# Mutating a minibinder against a bacterial universal stress protein

The target was a bacterial universal stress protein: MADIKRILFATDFSDNSRYALTFAISFAQKYDAMLYVLHVIQQPSYPLGMYAEISFDAMDKFSQSISEAVQKEMQTLKEKDLKGCSKFECLIVHGTPFLEILRTAKEKNVELIVVGTHGRTGLDHVLFGSTAEKVVRRAPCPVLSVRLPGKEFKIA

The starting binder was: MDKEIILEILEEAYKHGYPSATLYDNNGKPIAVYLQKDDKVELYFKDEFKDVLKYFKEVLKKR

Here is the predicted structure of the unmutated complex.
């Protein structure tokens, strides 16, 4: 039986991401599906010379600060956007966004990935747009791309 | 992907008022597209899903 019981949505906590999340929530509820809400903390890249000038204590405090901020954002998302959703799991991981999205989709046996994209340029949100393109090209399952309102869209 | 599920995905996206939605298969190829433009909806469905297109047009008539 072809059924969708596991849906993955990746968030960067932007308004664009939250707009696309409304579909993921609604569709998951309609199918009584598990909704995985993933955020990927992309670790900063430091030149090798920079390591000699950064203390381990400063690096640890910086990483802890980011983790705490992400946990707060995810908790807000749970309370405001997911409060009516009965089946969800929030995940916070470290890595390269498109790789961790693909890894999570495979590990959780996800059957649909939902992404939000911008209009005809795609450049307005380069990081998230680039991630969406890489996910679409490599996903182990179907991907739904929804376009956000506010820009004129032309089919070439 | 099951034809009924394709219809349900696009119907739910349309109900949410998204200007467009594209469903891709697991090879990155588009299966189905709709675009809301002014008072029109433009549609593309892969040939093997043209019967899904028929039912999606019925969804559009309810609006």
């Amino acid at each position: 039986m072809a059924d969708i019981k596991r849906i993955l949505f990746a968030t960067d906590f932007s308004d664009n991401s939250r707009y696309a999340l409304t579909f993921a929530i609604s569709f998951a509820q309609k199918y009584d599906a598990m909704l995985y809400v993933l955020h990927v903390i992309q670790q900063p890249s430091y030149p090798l010379g920079m390591y000699a000038e950064i203390s381990f204590d400063a690096m640890d405090k910086f990483s802890q600060s980011i983790s705490e901020a992400v946990q707060k954002e995810m908790q807000t998302l749970k309370e405001k956007d997911l409060k009516g959703c009965s089946k969800f799991e929030c995940l916070i991981v470290h890595g390269t966004p498109f790789l961790e999205i693909l890894r999570t989709a495979k590990e959780k046996n996800v059957e649909l990935i939902v992404v939000g994209t911008h209009g005809r340029t795609g450049l307005d949100h380069v990081l998230f747009g680039s991630t969406a393109e890489k996910v679409v090209r490599r996903a182990p399952c179907p991907v739904l791309s929804v376009r956000l309102p506010g820009k004129e869209f032309k089919i070439a | 992907m099951d034809k009924e599920i394709i219809l349900e995905i696009l119907e739910e996206a349309y109900k949410h008022g998204y200007p467009s939605a594209t469903l891709y298969d697991n090879n990155g190829k588009p299966i189905a597209v709709y675009l809301q433009k002014d008072d029109k909806v433009e549609l593309y469905f892969k040939d093997e899903f043209k019967d899904v297109l028929k039912y999606f047009k019925e969804v559009l008539k309810k609006r």

Every structure and every effect on binding here was computed, not measured, and reflects an assessment of a predicted interface.

## The loop and strand beside target Arg147

The first mutant, Glu11Lys/Tyr14Asp/Pro19Glu/Ala32Val, was predicted to bind far more loosely than the starting sequence and was discarded. Of the replaced residues, only the loop residue Pro19 had made steady contact, resting on target Arg147, Leu148 and Pro149. The mutant could not be placed reliably on the target. Losing proline's rigid ring may have mattered, but so may the other mutations.

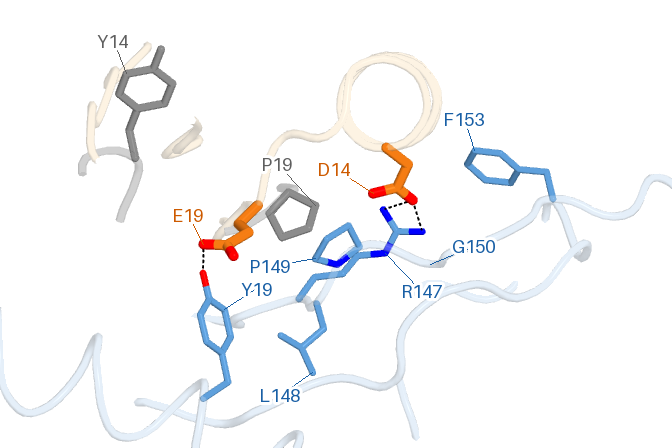
Pro19Glu and Tyr14Asp, with old side chains gray, new ones orange, and target residues, including Arg147, Leu148 and Pro149, blue. These views use one predicted model apiece and draw its polar contacts as dashes; the text counts only contacts that most of the models share.

Glu8Asp/Ala13Leu/Tyr18Phe/Ser20Glu improved predicted binding and became the parent sequence. In the binder's loop, Phe18 gave up tyrosine's hydrogen bonds but kept target Tyr19, Phe23 and Val146 and added Ala20, Arg147 and Pro149. On the first strand, Glu20 retained the backbone hydrogen bond to target Arg147 and added a salt bridge. On the first helix, Asp8 kept the salt bridge to target Lys30 and gained a hydrogen bond to Tyr31, while Leu13 lay against target Phe23 as alanine had. Any of these could have contributed.

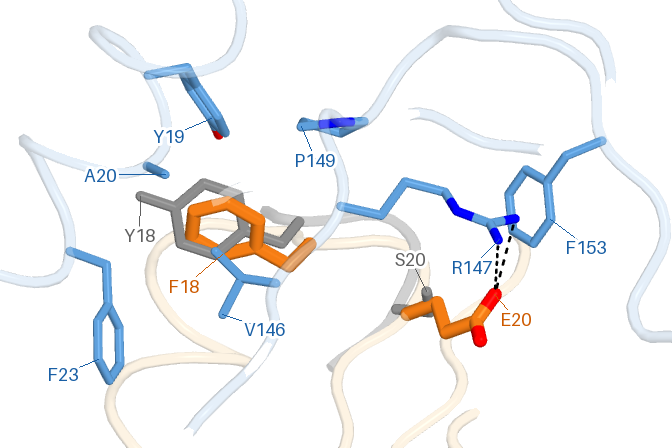
Tyr18Phe and Ser20Glu with target Tyr19, Phe23, Val146 and Arg147.

For Phe18Glu/Pro19Tyr/Ala21Leu, the computed verdict was severely detrimental, and no dependable binding geometry emerged. In the parent, Phe18 had occupied a largely nonpolar patch, Pro19 had lain along target Arg147 to Pro149, and Ala21 had touched target Val146. Burying a carboxylate in that patch would probably be costly, though the two bulkier neighbours could also have interfered.

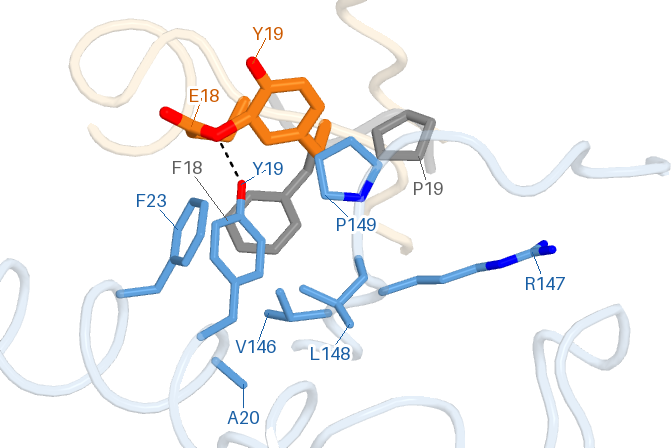
Phe18Glu and Pro19Tyr with target Tyr19, Phe23 and Val146 to Pro149.

The binder bearing Glu20Asp/Leu23Phe was expected to engage the target far less tightly than the parent sequence. Asp20 preserved both the backbone bond and the salt bridge to target Arg147. Farther along the strand, Phe23 kept leucine's contact with target Leu144 and spread onto Pro142 and Val143. These contacts did not explain the loss, although an aromatic ring may fit poorly there.

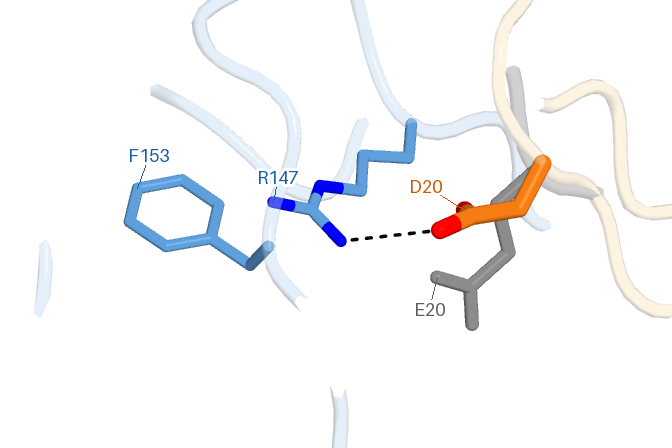
Glu20Asp beside target Arg147 and Phe153.

## The amino terminus, first helix and interface edges

The predicted consequence of Asp2Asn/Glu4Gln/Ile9Leu was roughly preserved binding, and the parent sequence was retained. Asn2 still touched target Ala2, and Gln4 stayed peripheral, suggesting that neither negative charge was essential. Leu9 kept target Phe27 but traded Leu144 for Phe23, one hydrophobic partner for another.

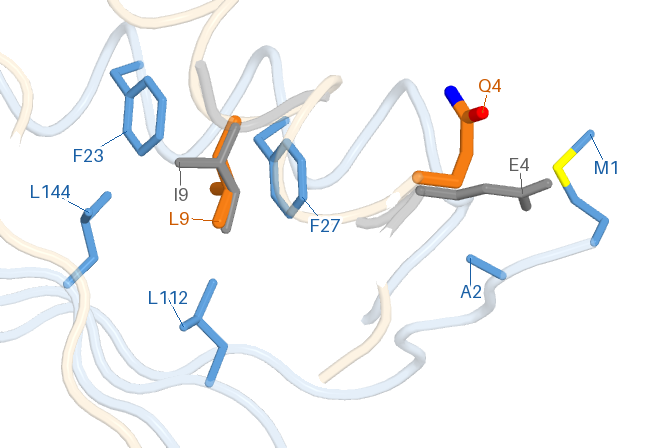
Ile9Leu and Glu4Gln with target Ala2, Phe23, Phe27 and Leu144.

Taken as a whole, Asp2Met/Ala21Asn/Thr22Lys/Gly28Ala was modelled as binding far less tightly. The binder sat differently, with Met2 against target Cys141 and Pro142, whereas Asp2 had touched Ala2. Its strand lost both the contact from position 21 to target Val146 and the backbone bond from position 22 to target Ser145, and the loop residue Ala28 made no lasting contact. Disrupted strand pairing was a plausible cause.

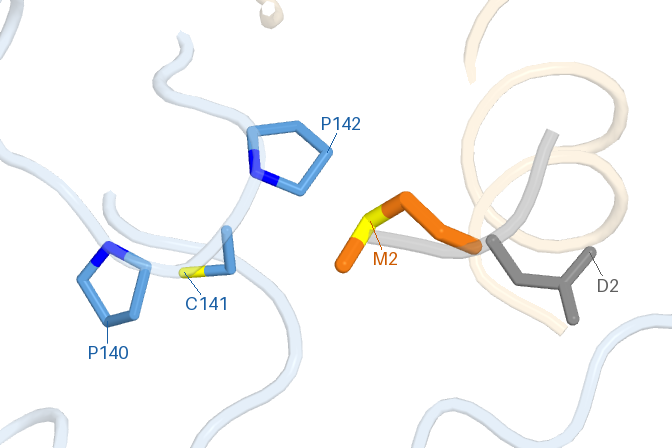
Asp2Met near target Pro140, Cys141 and Pro142, with the old binder superimposed on the new pose.

Glu11Lys/Gln36Phe came out as a tighter predicted binder and became the parent sequence. The contacts offered little explanation: Lys11 forfeited glutamate's salt bridge to target Lys30, and position 36, on the second strand, had no steady target contact before or after. Binder Ile9 did pick up target Phe23, so the helix may have settled differently. That salt bridge, at least, appeared dispensable.

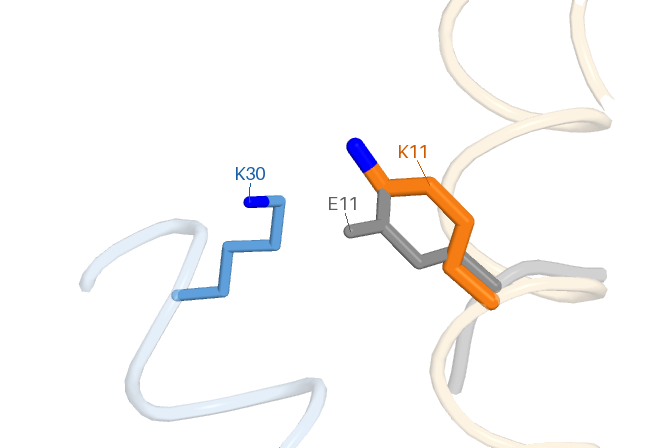
Glu11Lys beside target Lys30.

Met1Trp/His16Gln made predicted binding worse. Trp1 kept methionine's contact with target Pro142 and also reached Ile4 and Leu112, but binder Asp2 let go of target Ala2. In the helix, Gln16 reproduced histidine's contacts with target Tyr19 and Thr22. The indole may have displaced the binder's terminus, so its wider reach was not necessarily an advantage.

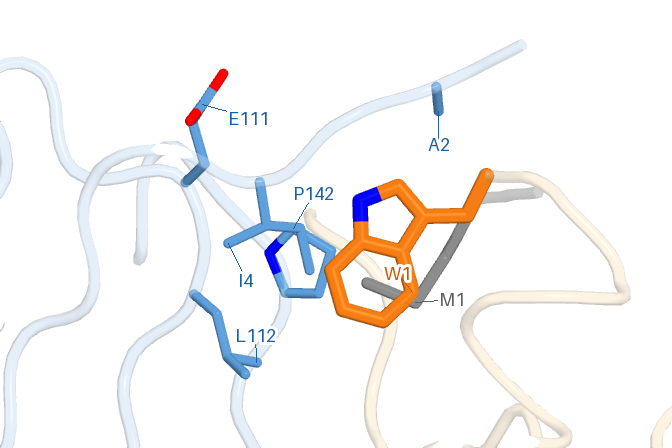
Met1Trp with target Ala2, Ile4, Leu112 and Pro142.

The computed verdict on Asn26Lys/Phe45Leu/Asp51Glu was beneficial, and all three mutations entered the parent sequence. Lys26, in the loop after the first strand, lay against target Cys141 just as asparagine had. Leu45 in the third strand and Glu51 in the second helix, like their predecessors, made no steady target contact. The gain had no visible source at the interface and might have involved the binder's own fold.

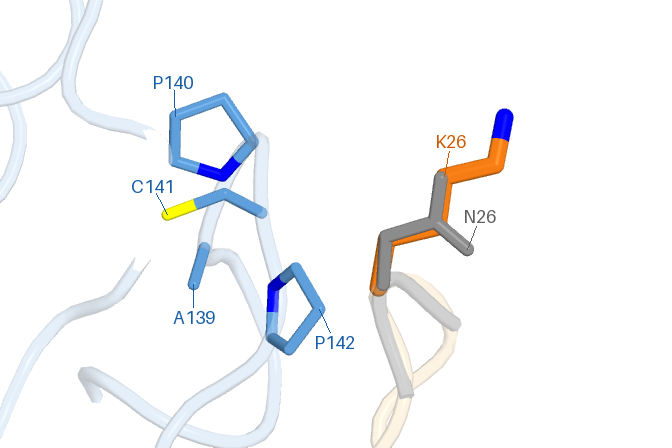
Asn26Lys alongside target Ala139 to Pro142.

## Around target Phe23, Lys30 and Leu144

The binder carrying Asp8Leu/Tyr24Leu was predicted to hold the target far less tightly than its parent. Leu8 touched target Phe27, Lys30 and Tyr31, but could form neither aspartate's salt bridge to the lysine nor its hydrogen bond to the tyrosine. Leu24 still contacted target Val136 and paired with the Val143 backbone. The lost polar interactions were the more obvious suspect, though removing the ring at position 24 could also have hurt.

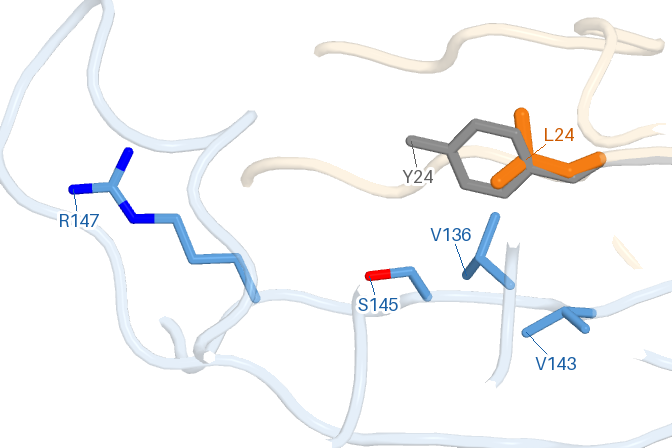
Tyr24Leu with target Val136, Val143, Ser145 and Arg147.

The modelled consequence of Phe18Trp/Leu23Tyr was greatly weakened binding. Trp18 stayed on target Tyr19, Ala20 and Phe23 but lost Val146, while Tyr23 added target Pro142 to Leu144. Binder Met1 meanwhile lost its own hold on that proline. Both aromatic replacements for Leu23 had now accompanied large losses, suggesting limited room at this strand position.

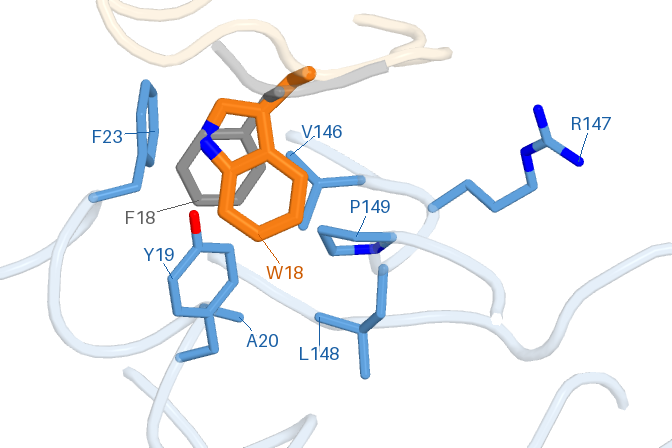
Phe18Trp with target Tyr19, Ala20, Phe23 and Val146.

Taken together, Met1Tyr/Ile5Asn/Asp8Met gave a mutant expected to bind far less tightly. Tyr1 gained a hydrogen bond to the backbone of target Glu111, and Asn5 gained one to that of target Ala2. However, Asn5 lost isoleucine's packing against target Tyr31, and Met8, although touching target Phe27 and Tyr31, no longer engaged Lys30. The new hydrogen bonds apparently could not compensate for what the helix had surrendered.

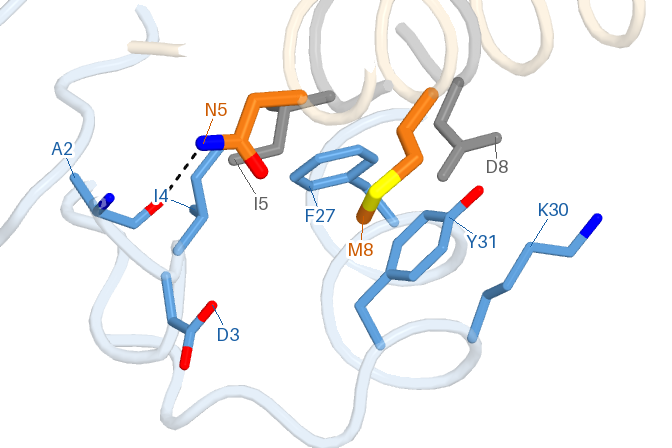
Ile5Asn and Asp8Met with target Ala2, Ile4, Phe27, Lys30 and Tyr31.

Asp2Glu/Asp8Tyr came out as a looser predicted binder than the parent sequence. Glu2 kept the contact with target Ala2. Tyr8 lay across target Phe27, Lys30 and Tyr31 and hydrogen-bonded to Ser26, but lacked aspartate's salt bridge and its bond to Tyr31. This again suggested that a carboxylate suited the site better than added bulk.

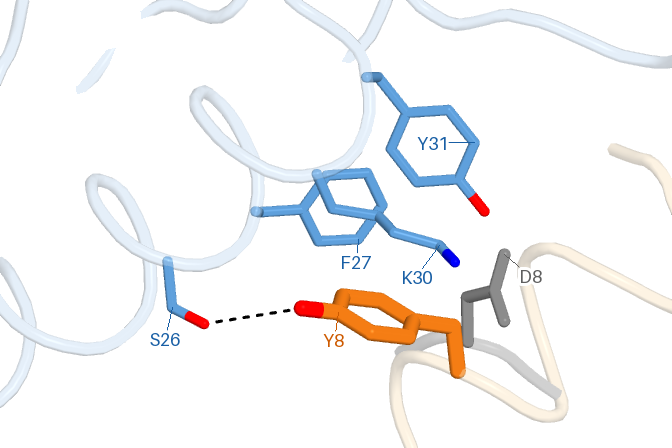
Asp8Tyr with target Ser26, Phe27, Lys30 and Tyr31.

Asp2Glu/Ile9Tyr made computed binding much worse. Tyr9 retained target Phe23 and Phe27 but exchanged Leu144 for Leu112, and Glu2 now only grazed the target's amino terminus. Leucine at position 9 had also lost Leu144, with no evident penalty, so the likelier difficulty was fitting a large ring and its hydroxyl into a hydrophobic site.

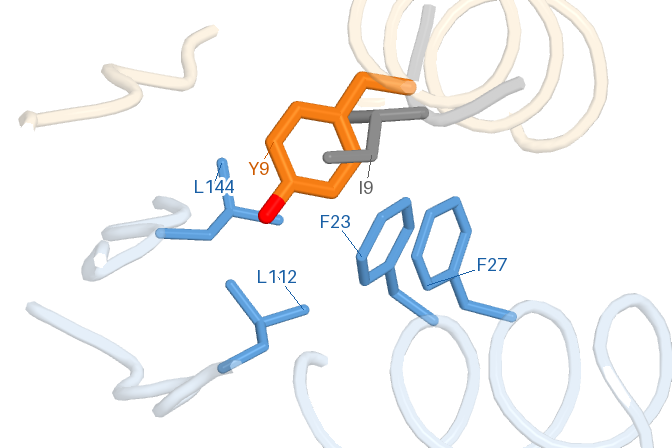
Ile9Tyr among target Phe23, Phe27, Leu112 and Leu144.

## The first strand and its flanking loops

For His16Asn/Phe18Gln/Thr22Ile/Lys26Asn, the predicted verdict was detrimental. Gln18 only brushed the target where phenylalanine had packed broadly, and Asn16 kept the backbone bond to target Tyr19 but lost Ser26. Ile22 preserved the backbone pairing with target Ser145, and Asn26 still touched target Cys141. Vacating the nonpolar patch was a reasonable explanation, though this mutant did not isolate it.

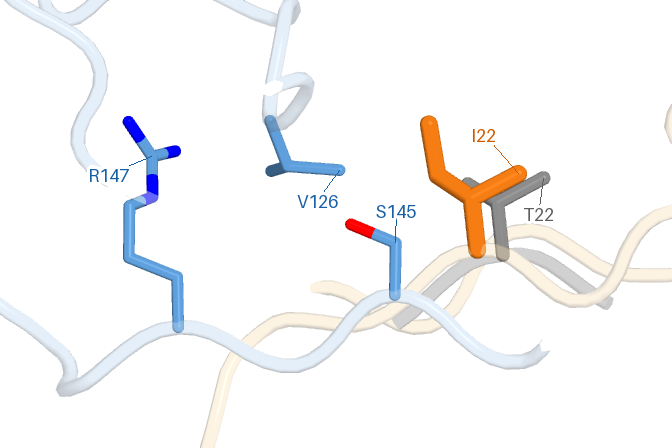
Thr22Ile with target Val126, Ser145 and Arg147.

The binder bearing Asp8Thr/Glu12Arg/Phe18Trp/Asp25Ala was expected to engage the target less tightly than its parent. Thr8 kept the hydrogen bond to target Tyr31 but lost the salt bridge. Arg12 retained target Phe23 and Ser26 while bringing positive charge close to Lys30. Trp18 this time held target Val146 and extended along Arg147 to Pro149, and Ala25 remained marginal. Poorer electrostatics around the target lysine may have outweighed any extra packing.

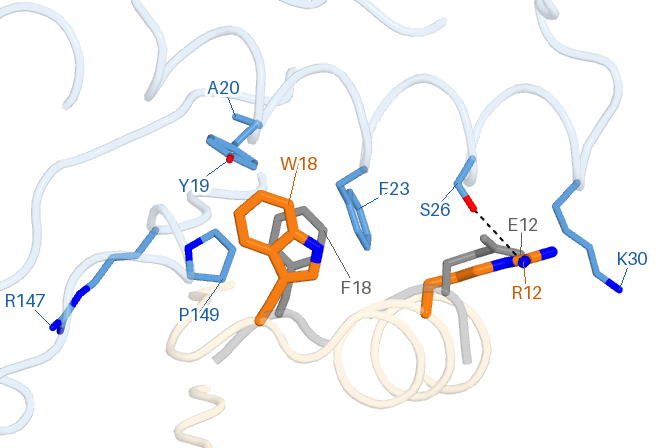
Phe18Trp and Glu12Arg with target Tyr19, Phe23, Ser26, Lys30 and Arg147.

The computed consequence of Ala21Val/Asp25Glu was weakened binding. Val21 added target Leu144 to alanine's contact with Val146, Glu25 stayed at the fringe near target Pro142, and binder Lys26 gained target Pro140. Nothing here clearly accounted for the decline, although a branched side chain might have crowded the paired strands.

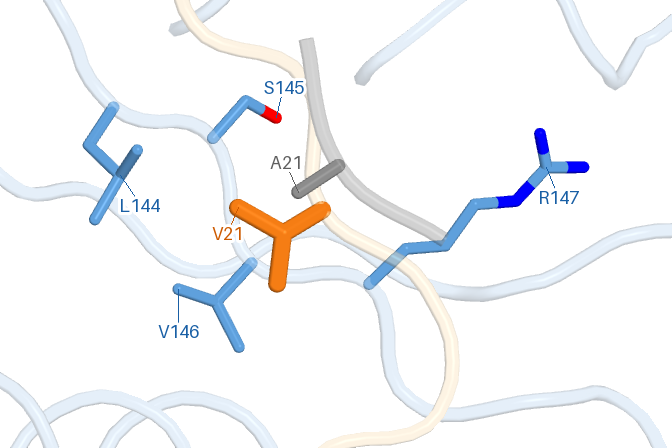
Ala21Val alongside target Leu144 to Arg147.

## The whole interface

The best design, predicted to bind far better than the start, carried Glu8Asp/Glu11Lys/Ala13Leu/Tyr18Phe/Ser20Glu/Asn26Lys/Gln36Phe/Phe45Leu/Asp51Glu.

Its sequence was: MDKEIILDILKELYKHGFPEATLYDKNGKPIAVYLFKDDKVELYLKDEFKEVLKYFKEVLKKR

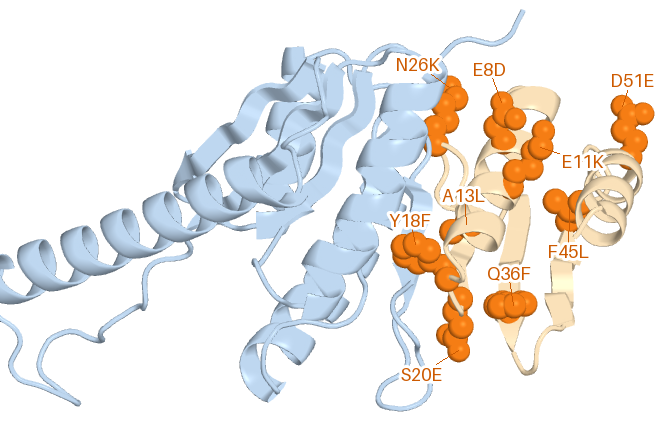
The final complex, with the target pale blue, the binder pale orange and side chains that differ from the start as orange spheres.

The predictions favored a binder that paired a strand with the target's own, using backbone hydrogen bonds from positions 20, 22 and 24 to target Arg147, Ser145 and Val143. The preferred side chains were glutamate at 20 beside target Arg147, a small alanine at 21 on Val146, leucine at 23 on Leu144, and tyrosine at 24 on Val136. In the preceding loop, they favored Pro19 and a phenylalanine at 18 covering target Tyr19, Ala20, Phe23 and Val146.

On the helix, they favored aliphatic residues at 5, 9 and 13 against the target's aromatic Tyr31, Phe27 and Phe23. These were bordered by aspartate at 8, engaging target Lys30 and Tyr31, and glutamate at 12, bonding to target Ser26.

Because mutations always came in groups, individual preferences remained inferences. With that caveat, the predictions argued against removing the negative charge at binder position 8, placing aromatic rings at 9 or 23, enlarging Ala21, or replacing Phe18 with glutamate, glutamine or tryptophan. Mutants whose larger side chains touched more of the target often fared worse, so the predictions favored matching size and charge to each site over simply adding contact.